The target was a class I SAM-dependent methyltransferase from a Chloroflexota bacterium, possibly a single domain of the protein: MADLSDRLAISGLAARGFRSILCSNLLEHVVDRGQIALALLEIVPQRGYLFVSGPYRYPLHPDPIDSMFRPTPRELAGLFPGTRLQREAIIKNGRYLDEIRRTPVEFIRLLVRLLLPFYKPARWRRAAMQLVRYLPWMFRRFEATCIILVREG

The starting design was a 70-residue minibinder: QPSWEPEIFVDEVDGVRFHVIRARFRDRRRLSPSARRRERINRRFERILKRIAAAELLGRGIVDALNPDQ

Here is the predicted structure of the unmutated complex.
Amino acid sequence: MADLSDRLAISGLAARGFRSILCSNLLEHVVDRGQIALALLEIVPQRGYLFVSGPYRYPLHPDPIDSMFRPTPRELAGLFPGTRLQREAIIKNGRYLDEIRRTPVEFIRLLVRLLLPFYKPARWRRAAMQLVRYLPWMFRRFEATCIILVREG
Amino acid sequence: QPSWEPEIFVDEVDGVRFHVIRARFRDRRRLSPSARRRERINRRFERILKRIAAAELLGRGIVDALNPDQ
Repeated sequence: MADLSDRLAISGLAARGFRSILCSNLLEHVVDRGQIALALLEIVPQRGYLFVSGPYRYPLHPDPIDSMFRPTPRELAGLFPGTRLQREAIIKNGRYLDEIRRTPVEFIRLLVRLLLPFYKPARWRRAAMQLVRYLPWMFRRFEATCIILVREG
Repeated sequence: QPSWEPEIFVDEVDGVRFHVIRARFRDRRRLSPSARRRERINRRFERILKRIAAAELLGRGIVDALNPDQ
């Protein structure tokens, strides 16, 4: 269902014609990346621009579907046949710690729950697993692959 | 039903207009705190990409990357 719905949505956009398009944080959420990349190419004319990004160093984020597609710039560009790679970069951003500083009450609530293992043990276990999962990312910067492609074919 | 869908819209950065396609959560109110944090990080990466895109288009003399007659 989701895979078919994604293809139909992208295919419907191809009929509108676009001079350039920016696509971010999409390809790790799809089942068939190749098919979606071809659909994106169809909506950009010759000599049009595609600006594409995706995660490079980034934790699993299961709230949406996450296929763990973590390409280098060359791997990402390889999904788009008939294009020239104009520019590439791996961009660093903040750490998970920086986001905790923006929402400290939620982190304090997590810490308080860890101090109460017998009150609601299932919540304690979820909080403990959350901390273990994200601890390495508190100090490692998140990174994204970014490319600029020009359609030649 | 998937928790996300593609969305498309027009955005303008540094006087340059272009189309953006990205994933959108269908129910943002039900996001966990960690998912909300990741969404903010993703929007920051998107802003950086938009600035890079605008700089590239301006460097080529393109200020309107839309197809307004579509």

The site had a strand edge and a broad adjoining surface. The binder's second strand paired with the target's backbone at Leu22 and Ser24, while its first strand reached target Phe18 and the loop around His29. The binder's helix ran from a polar region around target Tyr58, Asp63 and Glu99, across Ile91 and Phe142, to a hydrophobic patch at Tyr49 and Phe51.

Every structure here was computed, and every statement about binding was inferred from those models, with nothing measured. All mutations were in the binder, and each variant was compared with the parent, the best design up to that point.

The first variant combined Val20Thr, Leu49Lys and Leu66Ile, and predicted binding was unchanged. Leu49, in the helix, had rested against target Leu22, Phe51 and Cys146. Lysine instead formed hydrogen bonds with target Ser24, Asn25 and Ser53, which may have offset the lost hydrophobic packing. Thr20 still touched target Leu22, and loop position 66 remained peripheral. The starting design stayed the parent.

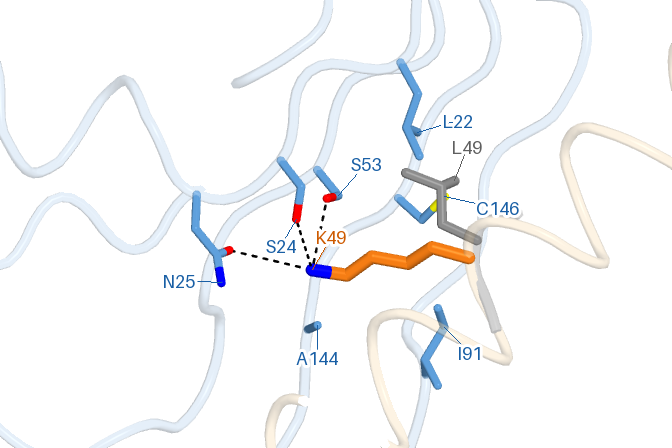
Leu49Lys near target Leu22, Ser24, Asn25 and Ser53, with the old side chain in gray, the new one in orange and target residues in blue. Each close-up shows one of several predicted models, with close polar atoms joined by dashes; the text goes by what most predictions agree on, which may be fewer bonds.

Ala53Val was predicted to be neutral. This helix position kept its contact with target Phe51, and the larger valine also reached Ile148. There was apparently room for the extra methyl groups, but contacts slipped elsewhere, including the backbone hydrogen bond from binder Ile21 to target Ser24. The mutation was not kept.

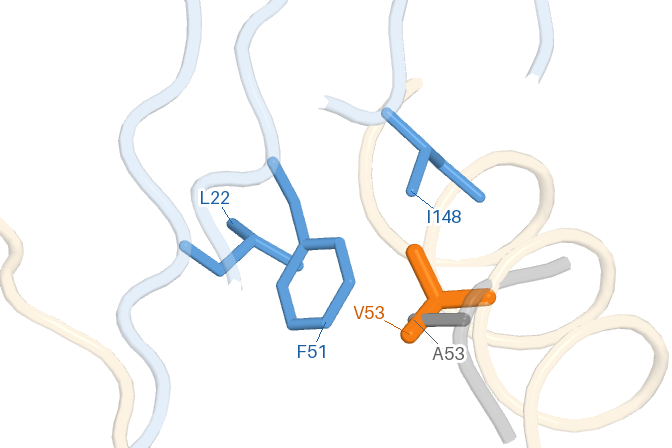
Ala53Val beside target Leu22, Phe51 and Ile148.

Ile62Phe, in the loop after the helix, left predicted binding unchanged. Isoleucine had only grazed target Tyr49, whereas phenylalanine lay against both Tyr49 and Arg19. An aromatic ring suits such neighbors, but added contact at the rim of the site seemed to count for little, and Ile62 stayed.

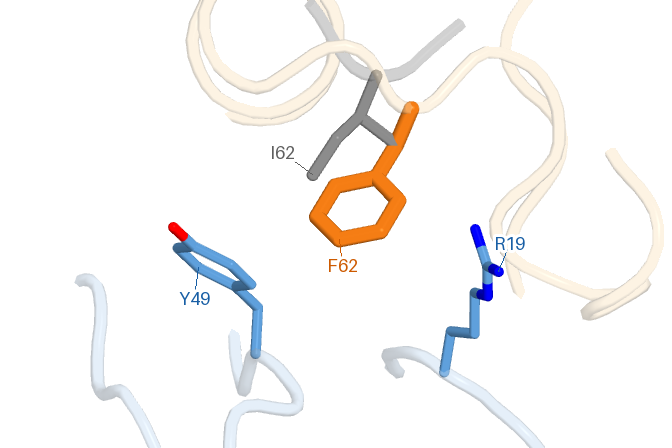
Ile62Phe with target Arg19 and Tyr49.

With Leu49Thr, predicted binding was again unchanged. The shorter threonine still touched target Leu22 and Cys146 but no longer reached Phe51. Since lysine had also been tolerated here, the position probably did not depend on an exact hydrophobic fit. The parent kept its leucine.

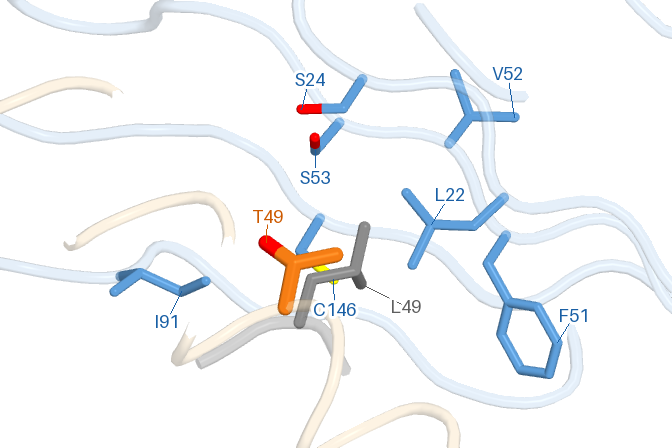
Leu49Thr among target Leu22, Phe51 and Cys146.

Leu57Gln, near the end of the helix, was predicted to be neutral and was set aside. Glutamine preserved leucine's contacts with target Tyr49 and Phe51 and added a hydrogen bond to Ser20. Its methylene groups could plausibly cover the rings while its amide found a polar partner.

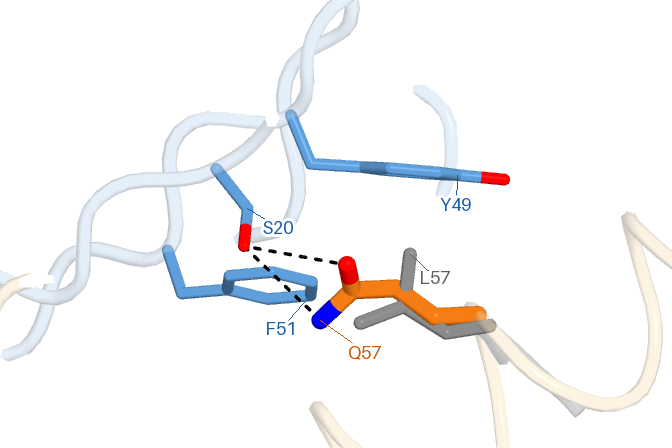
Leu57Gln next to target Ser20, Tyr49 and Phe51.

Trp4Arg, Ser34Arg and Ile41Phe together made no clear difference to predicted binding. On the first strand, arginine gave up tryptophan's contacts with target Leu26, His29 and Val30. In the helix, Arg34 left target Tyr134 and came close to the like-charged Arg133, while Phe41 kept target Phe142 and exchanged Glu99 for Tyr58. The new aromatic packing may have balanced the losses, though the effects could not be separated. None was retained.

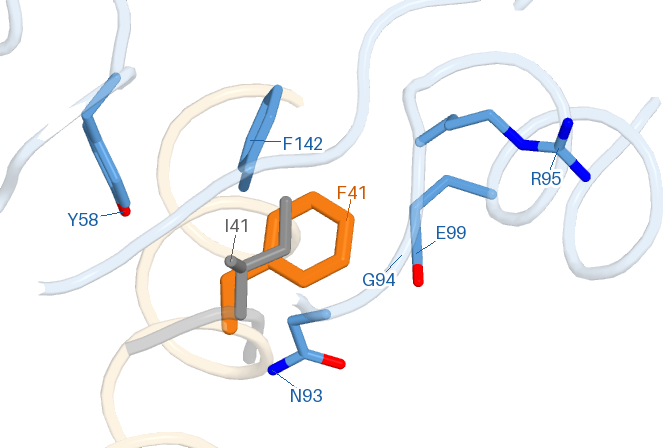
Ile41Phe with target Tyr58, Glu99 and Phe142.

Asp64Glu was predicted to be neutral. Both acidic side chains made only glancing contact with target Arg19 from the binder's tail, so the extra methylene produced no salt bridge. The parent stood.

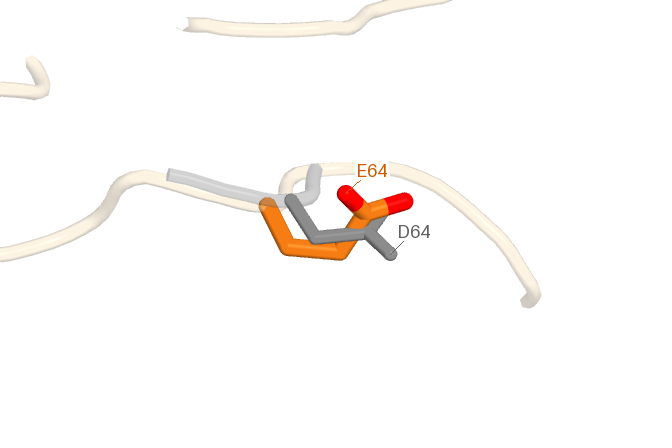
Asp64Glu, with no target residue close enough to be drawn.

The next variant carried Ser34Thr, Glu46Gln and Ala65Val, and its predicted binding was unchanged. Thr34 kept contact with target Tyr134 and gained hydrogen bonds to Tyr96 and Gln130. Gln46 preserved the hydrogen bond to target Ser24, suggesting that this bond needed no charge. Val65, however, lost the backbone pairing with target Ser20. Gains and losses may have cancelled, and the set was dropped.

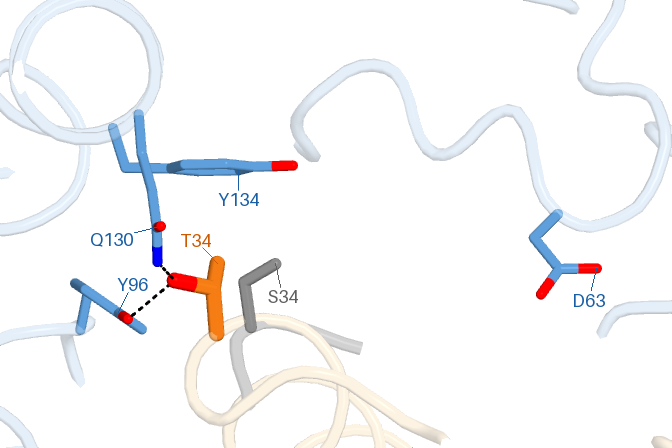
Ser34Thr near target Tyr96, Gln130 and Tyr134.

Pro2Phe, Ala65Gln and Gln70Tyr, all toward the chain ends, were jointly predicted to be neutral. Positions 2 and 70 had lacked stable contacts; now Phe2 brushed target Asp3 and Tyr70 met target Phe18. Gln65 traded the backbone bond with target Ser20 for one with Arg19. Contacts from probably flexible ends appeared to add little, and the parent remained.

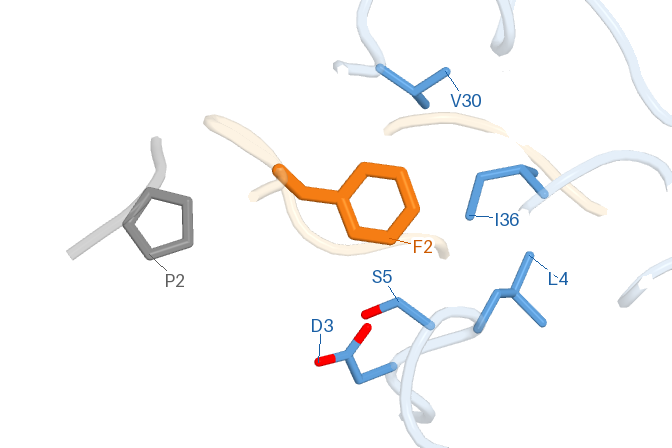
Pro2Phe near target Asp3, Leu4 and Ser5, with the old binder laid onto the new pose.

Arg38Tyr, early in the helix, improved predicted binding. Arginine had formed a salt bridge with target Asp63 and hydrogen bonds with Tyr58 and Tyr134. Tyrosine gave these up, stayed against target Tyr58 and His61, and formed a hydrogen bond with Glu28. Nearby, binder Ile41 gained contact with target Tyr58. A rigid ring with a polar tip probably suited this aromatic recess better than a flexible charged chain, which is costly to strip of water. This variant became the parent.

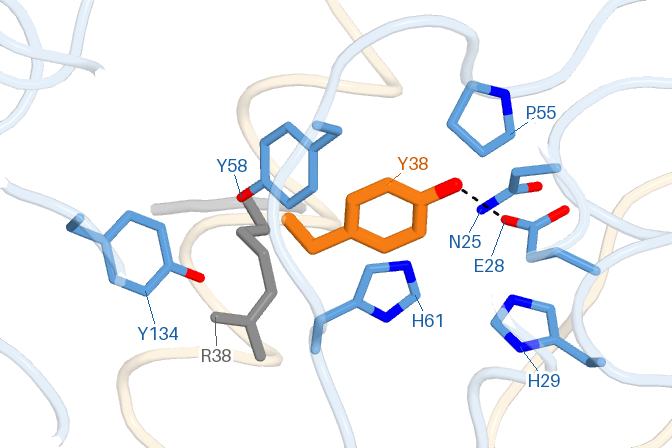
Arg38Tyr among target Glu28, Tyr58, His61 and Tyr134.

On the new parent, Gln1Gly, His19Arg and Asn67Pro left predicted binding unchanged. Position 19, on the second strand, kept its backbone pairing with target Leu22, while its side chain shifted from Phe18 to Ala15 and Ile21. Arginine's aliphatic stem may have served about as well as the histidine ring. Positions 1 and 67 had little or no contact before or after, and all three mutations were discarded.

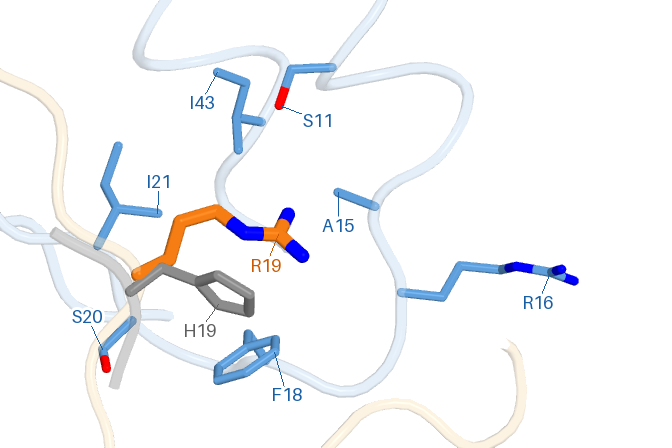
His19Arg with target Ala15, Phe18 and Ile21.

His19Trp, Leu31Val and Ala35Lys were predicted to be deleterious as a group. Tryptophan extended the contact from target Phe18 to Leu13, Arg16 and Ile21, and added backbone pairing with Ser20. But loop residue 31 lost its contact with target Pro64, and Lys35 touched target Asp63 as alanine had, without forming a salt bridge. Binder Tyr38 also lost its hydrogen bond to target Glu28. The disturbance around the start of the helix may have outweighed the strand's gains, and the variant was rejected.

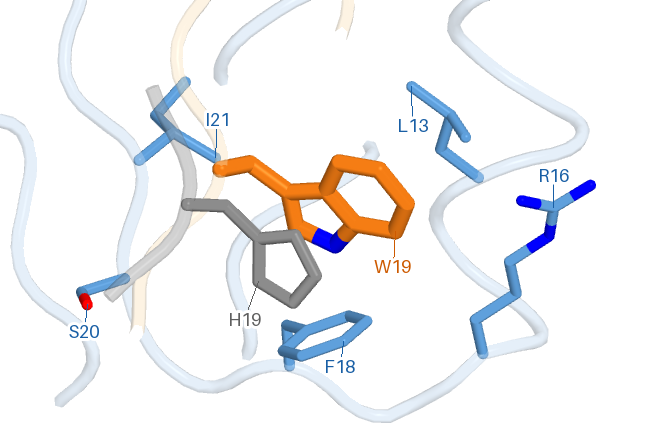
His19Trp beside target Leu13, Arg16, Phe18 and Ile21.

Predicted binding was also reduced by His19Asn, Ile21Glu and Leu57Ile. Asn19 and Ile57 kept the same target partners as the residues they replaced. Glu21 retained the backbone pairing, but its side chain left target Ile21 for Leu26. A carboxylate among hydrophobic residues was a plausible cause, although no variant tested it alone. The parent was kept.

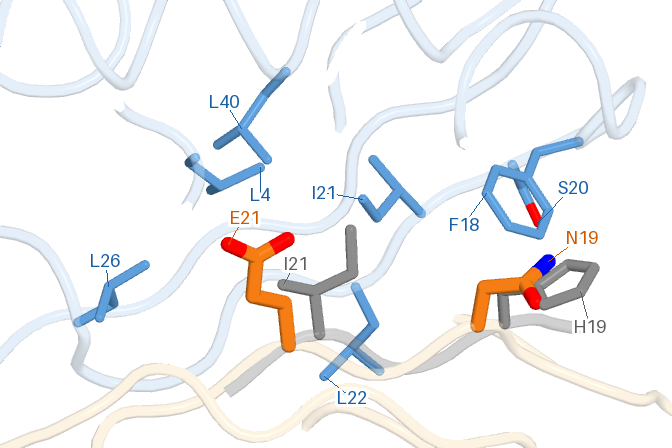
Ile21Glu and His19Asn near target Phe18, Ile21, Leu22 and Leu26.

A variant with Arg37Met, Arg60Leu and Leu66His was predicted to be neutral. Met37 lost the salt bridge to target Glu106 but still lay along Tyr96, Glu99 and Tyr134. Leu60 likewise stayed against target Tyr49 without arginine's hydrogen bonds to Tyr49 and Gln86, and His66 remained marginal. Both arginines may have contributed mainly through their nonpolar stems. Nothing was carried forward.

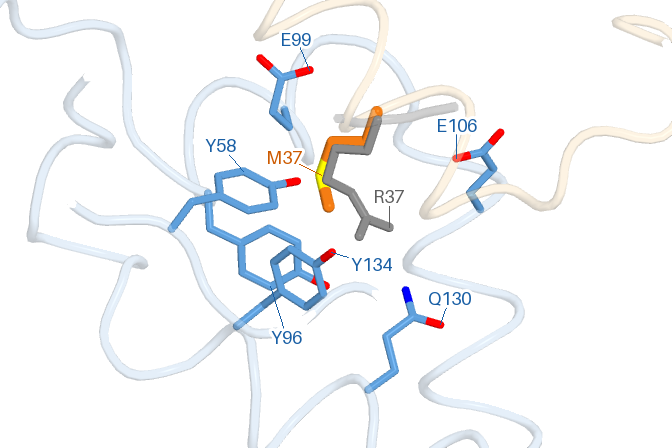
Arg37Met with target Tyr96, Glu99, Glu106 and Tyr134.

Arg37Gln, Glu56Ser and Leu66Lys also left predicted binding unchanged and were not adopted. Gln37 held on to target Tyr96 and Glu99 while losing Tyr134 and the Glu106 salt bridge, further evidence that charge was dispensable there. Ser56 lost target Phe51 and only skimmed Ile148, and Lys66 made no lasting contact. The contacts did not explain why these losses cost so little.

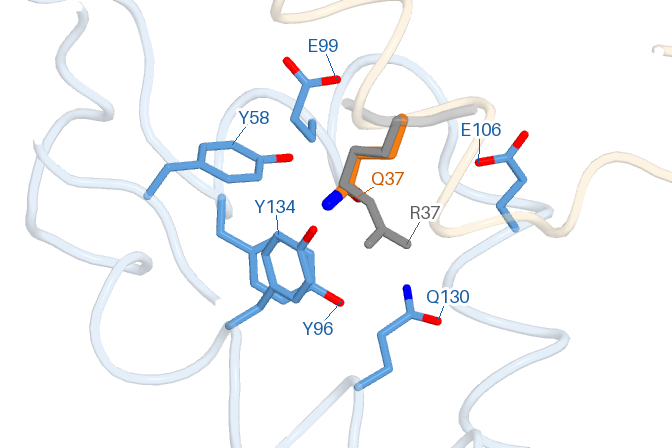
Arg37Gln with target Tyr96, Glu99, Glu106 and Tyr134.

Combining Trp4Arg, Arg40Ile and Leu57Trp sharply reduced predicted binding. Arg4 abandoned target Asp6, Leu26, His29 and Val30 for Pro64, and Ile40 lost the salt bridge to target Glu99. Trp57 left target Tyr49 and Phe51 altogether and only brushed Arg19, while binder Glu56 also lost Phe51. Because Trp4Arg had been tolerated in an earlier combination, suspicion fell on a tryptophan too bulky for the patch at position 57, though the losses may have compounded. The parent stayed.

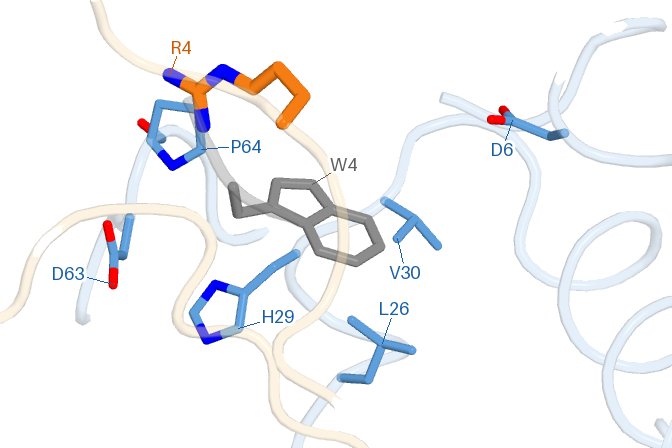
Trp4Arg near target Leu26, His29, Val30 and Pro64.

With Ala35Val, Arg40Leu and Phe45Val, predicted binding was unchanged. Val35 still touched target Asp63. Leu40 lost the Glu99 salt bridge, but binder Arg37 took up that target partner. Phe45 had spanned target Ile91 to Asn93 and Phe142 to Ala144, whereas valine reached only Ala144. The contacts offered no clear reason why so large a loss was tolerated, and the mutations were not kept.

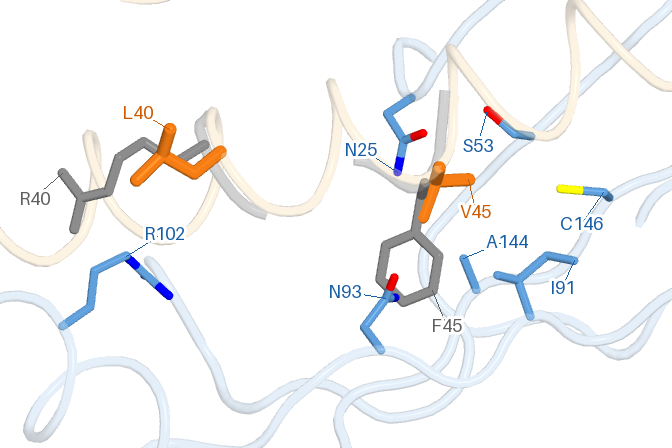
Phe45Val and Arg40Leu with target Ile91, Asn93, Arg102 and Ala144.

His19Phe, Asn42Met and Gly59Ala were together predicted to be beneficial. Phe19 kept the backbone pairing with target Leu22 and the contact with Phe18, and also reached Ser11, Ala15 and Ile21. Met42 gave up a hydrogen bond to target Asn25 but stayed against it and extended to Pro55 and Tyr58. Ala59, like glycine, had no stable target contact, though alanine generally stabilizes a helix. Broader nonpolar packing was a likely explanation, but no single mutation could be credited. All three were carried forward.

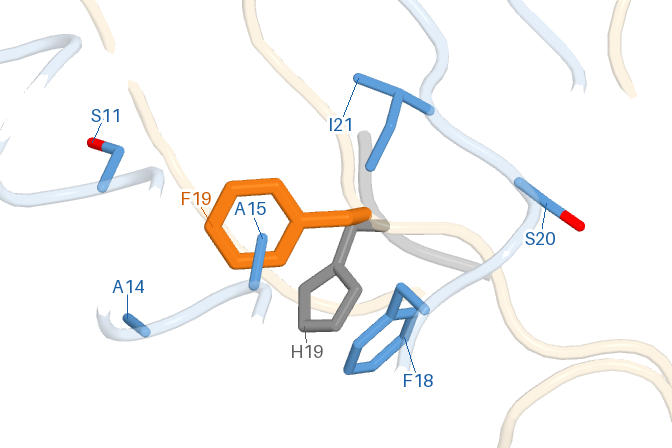
His19Phe among target Ser11, Ala15, Phe18 and Ile21.

This variant was the best design overall. It carried His19Phe, Arg38Tyr, Asn42Met and Gly59Ala, its modelled interface was confident, and its predicted binding was greatly improved over the start.

Its sequence was: QPSWEPEIFVDEVDGVRFFVIRARFRDRRRLSPSARRYERIMRRFERILKRIAAAELLARGIVDALNPDQ

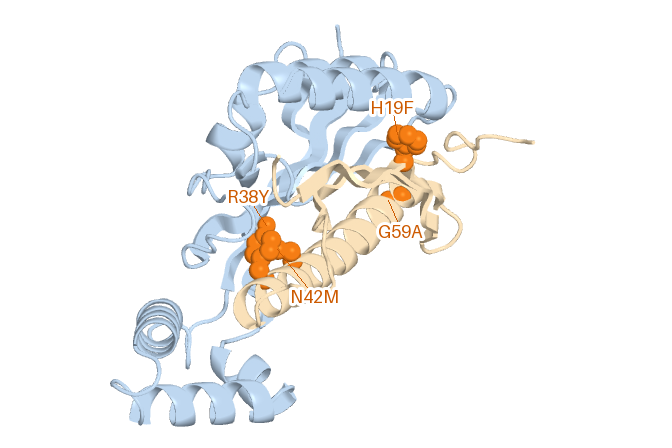
The final complex, with the target in pale blue, the binder in pale orange and the side chains that differ from the start as orange spheres.

For this target, the predictions favored a strand paired with the backbone at Leu22 and Ser24, supported by a helix with well-fitted aromatic and hydrophobic side chains. The clearest preference was tyrosine at binder position 38, against target Tyr58 and His61 and hydrogen bonded to Glu28. Phenylalanine at 19, facing target Phe18 and Ile21, and methionine at 42, facing Pro55 and Tyr58, were favored as a set with alanine at 59. The models also supported a hydrophobic residue at 21 and a medium-sized one, leucine or glutamine, at 57 over target Tyr49 and Phe51.

Binder Phe45 and Leu49 covered much of the central surface but tolerated smaller replacements, and neither the charges at 37 and 40 nor changes to the chain ends seemed decisive. On evidence from combined mutations only, the predictions argued against an acidic residue at 21, a bulky ring at 57, and changes that loosened the contacts around binder Leu31 and Tyr38.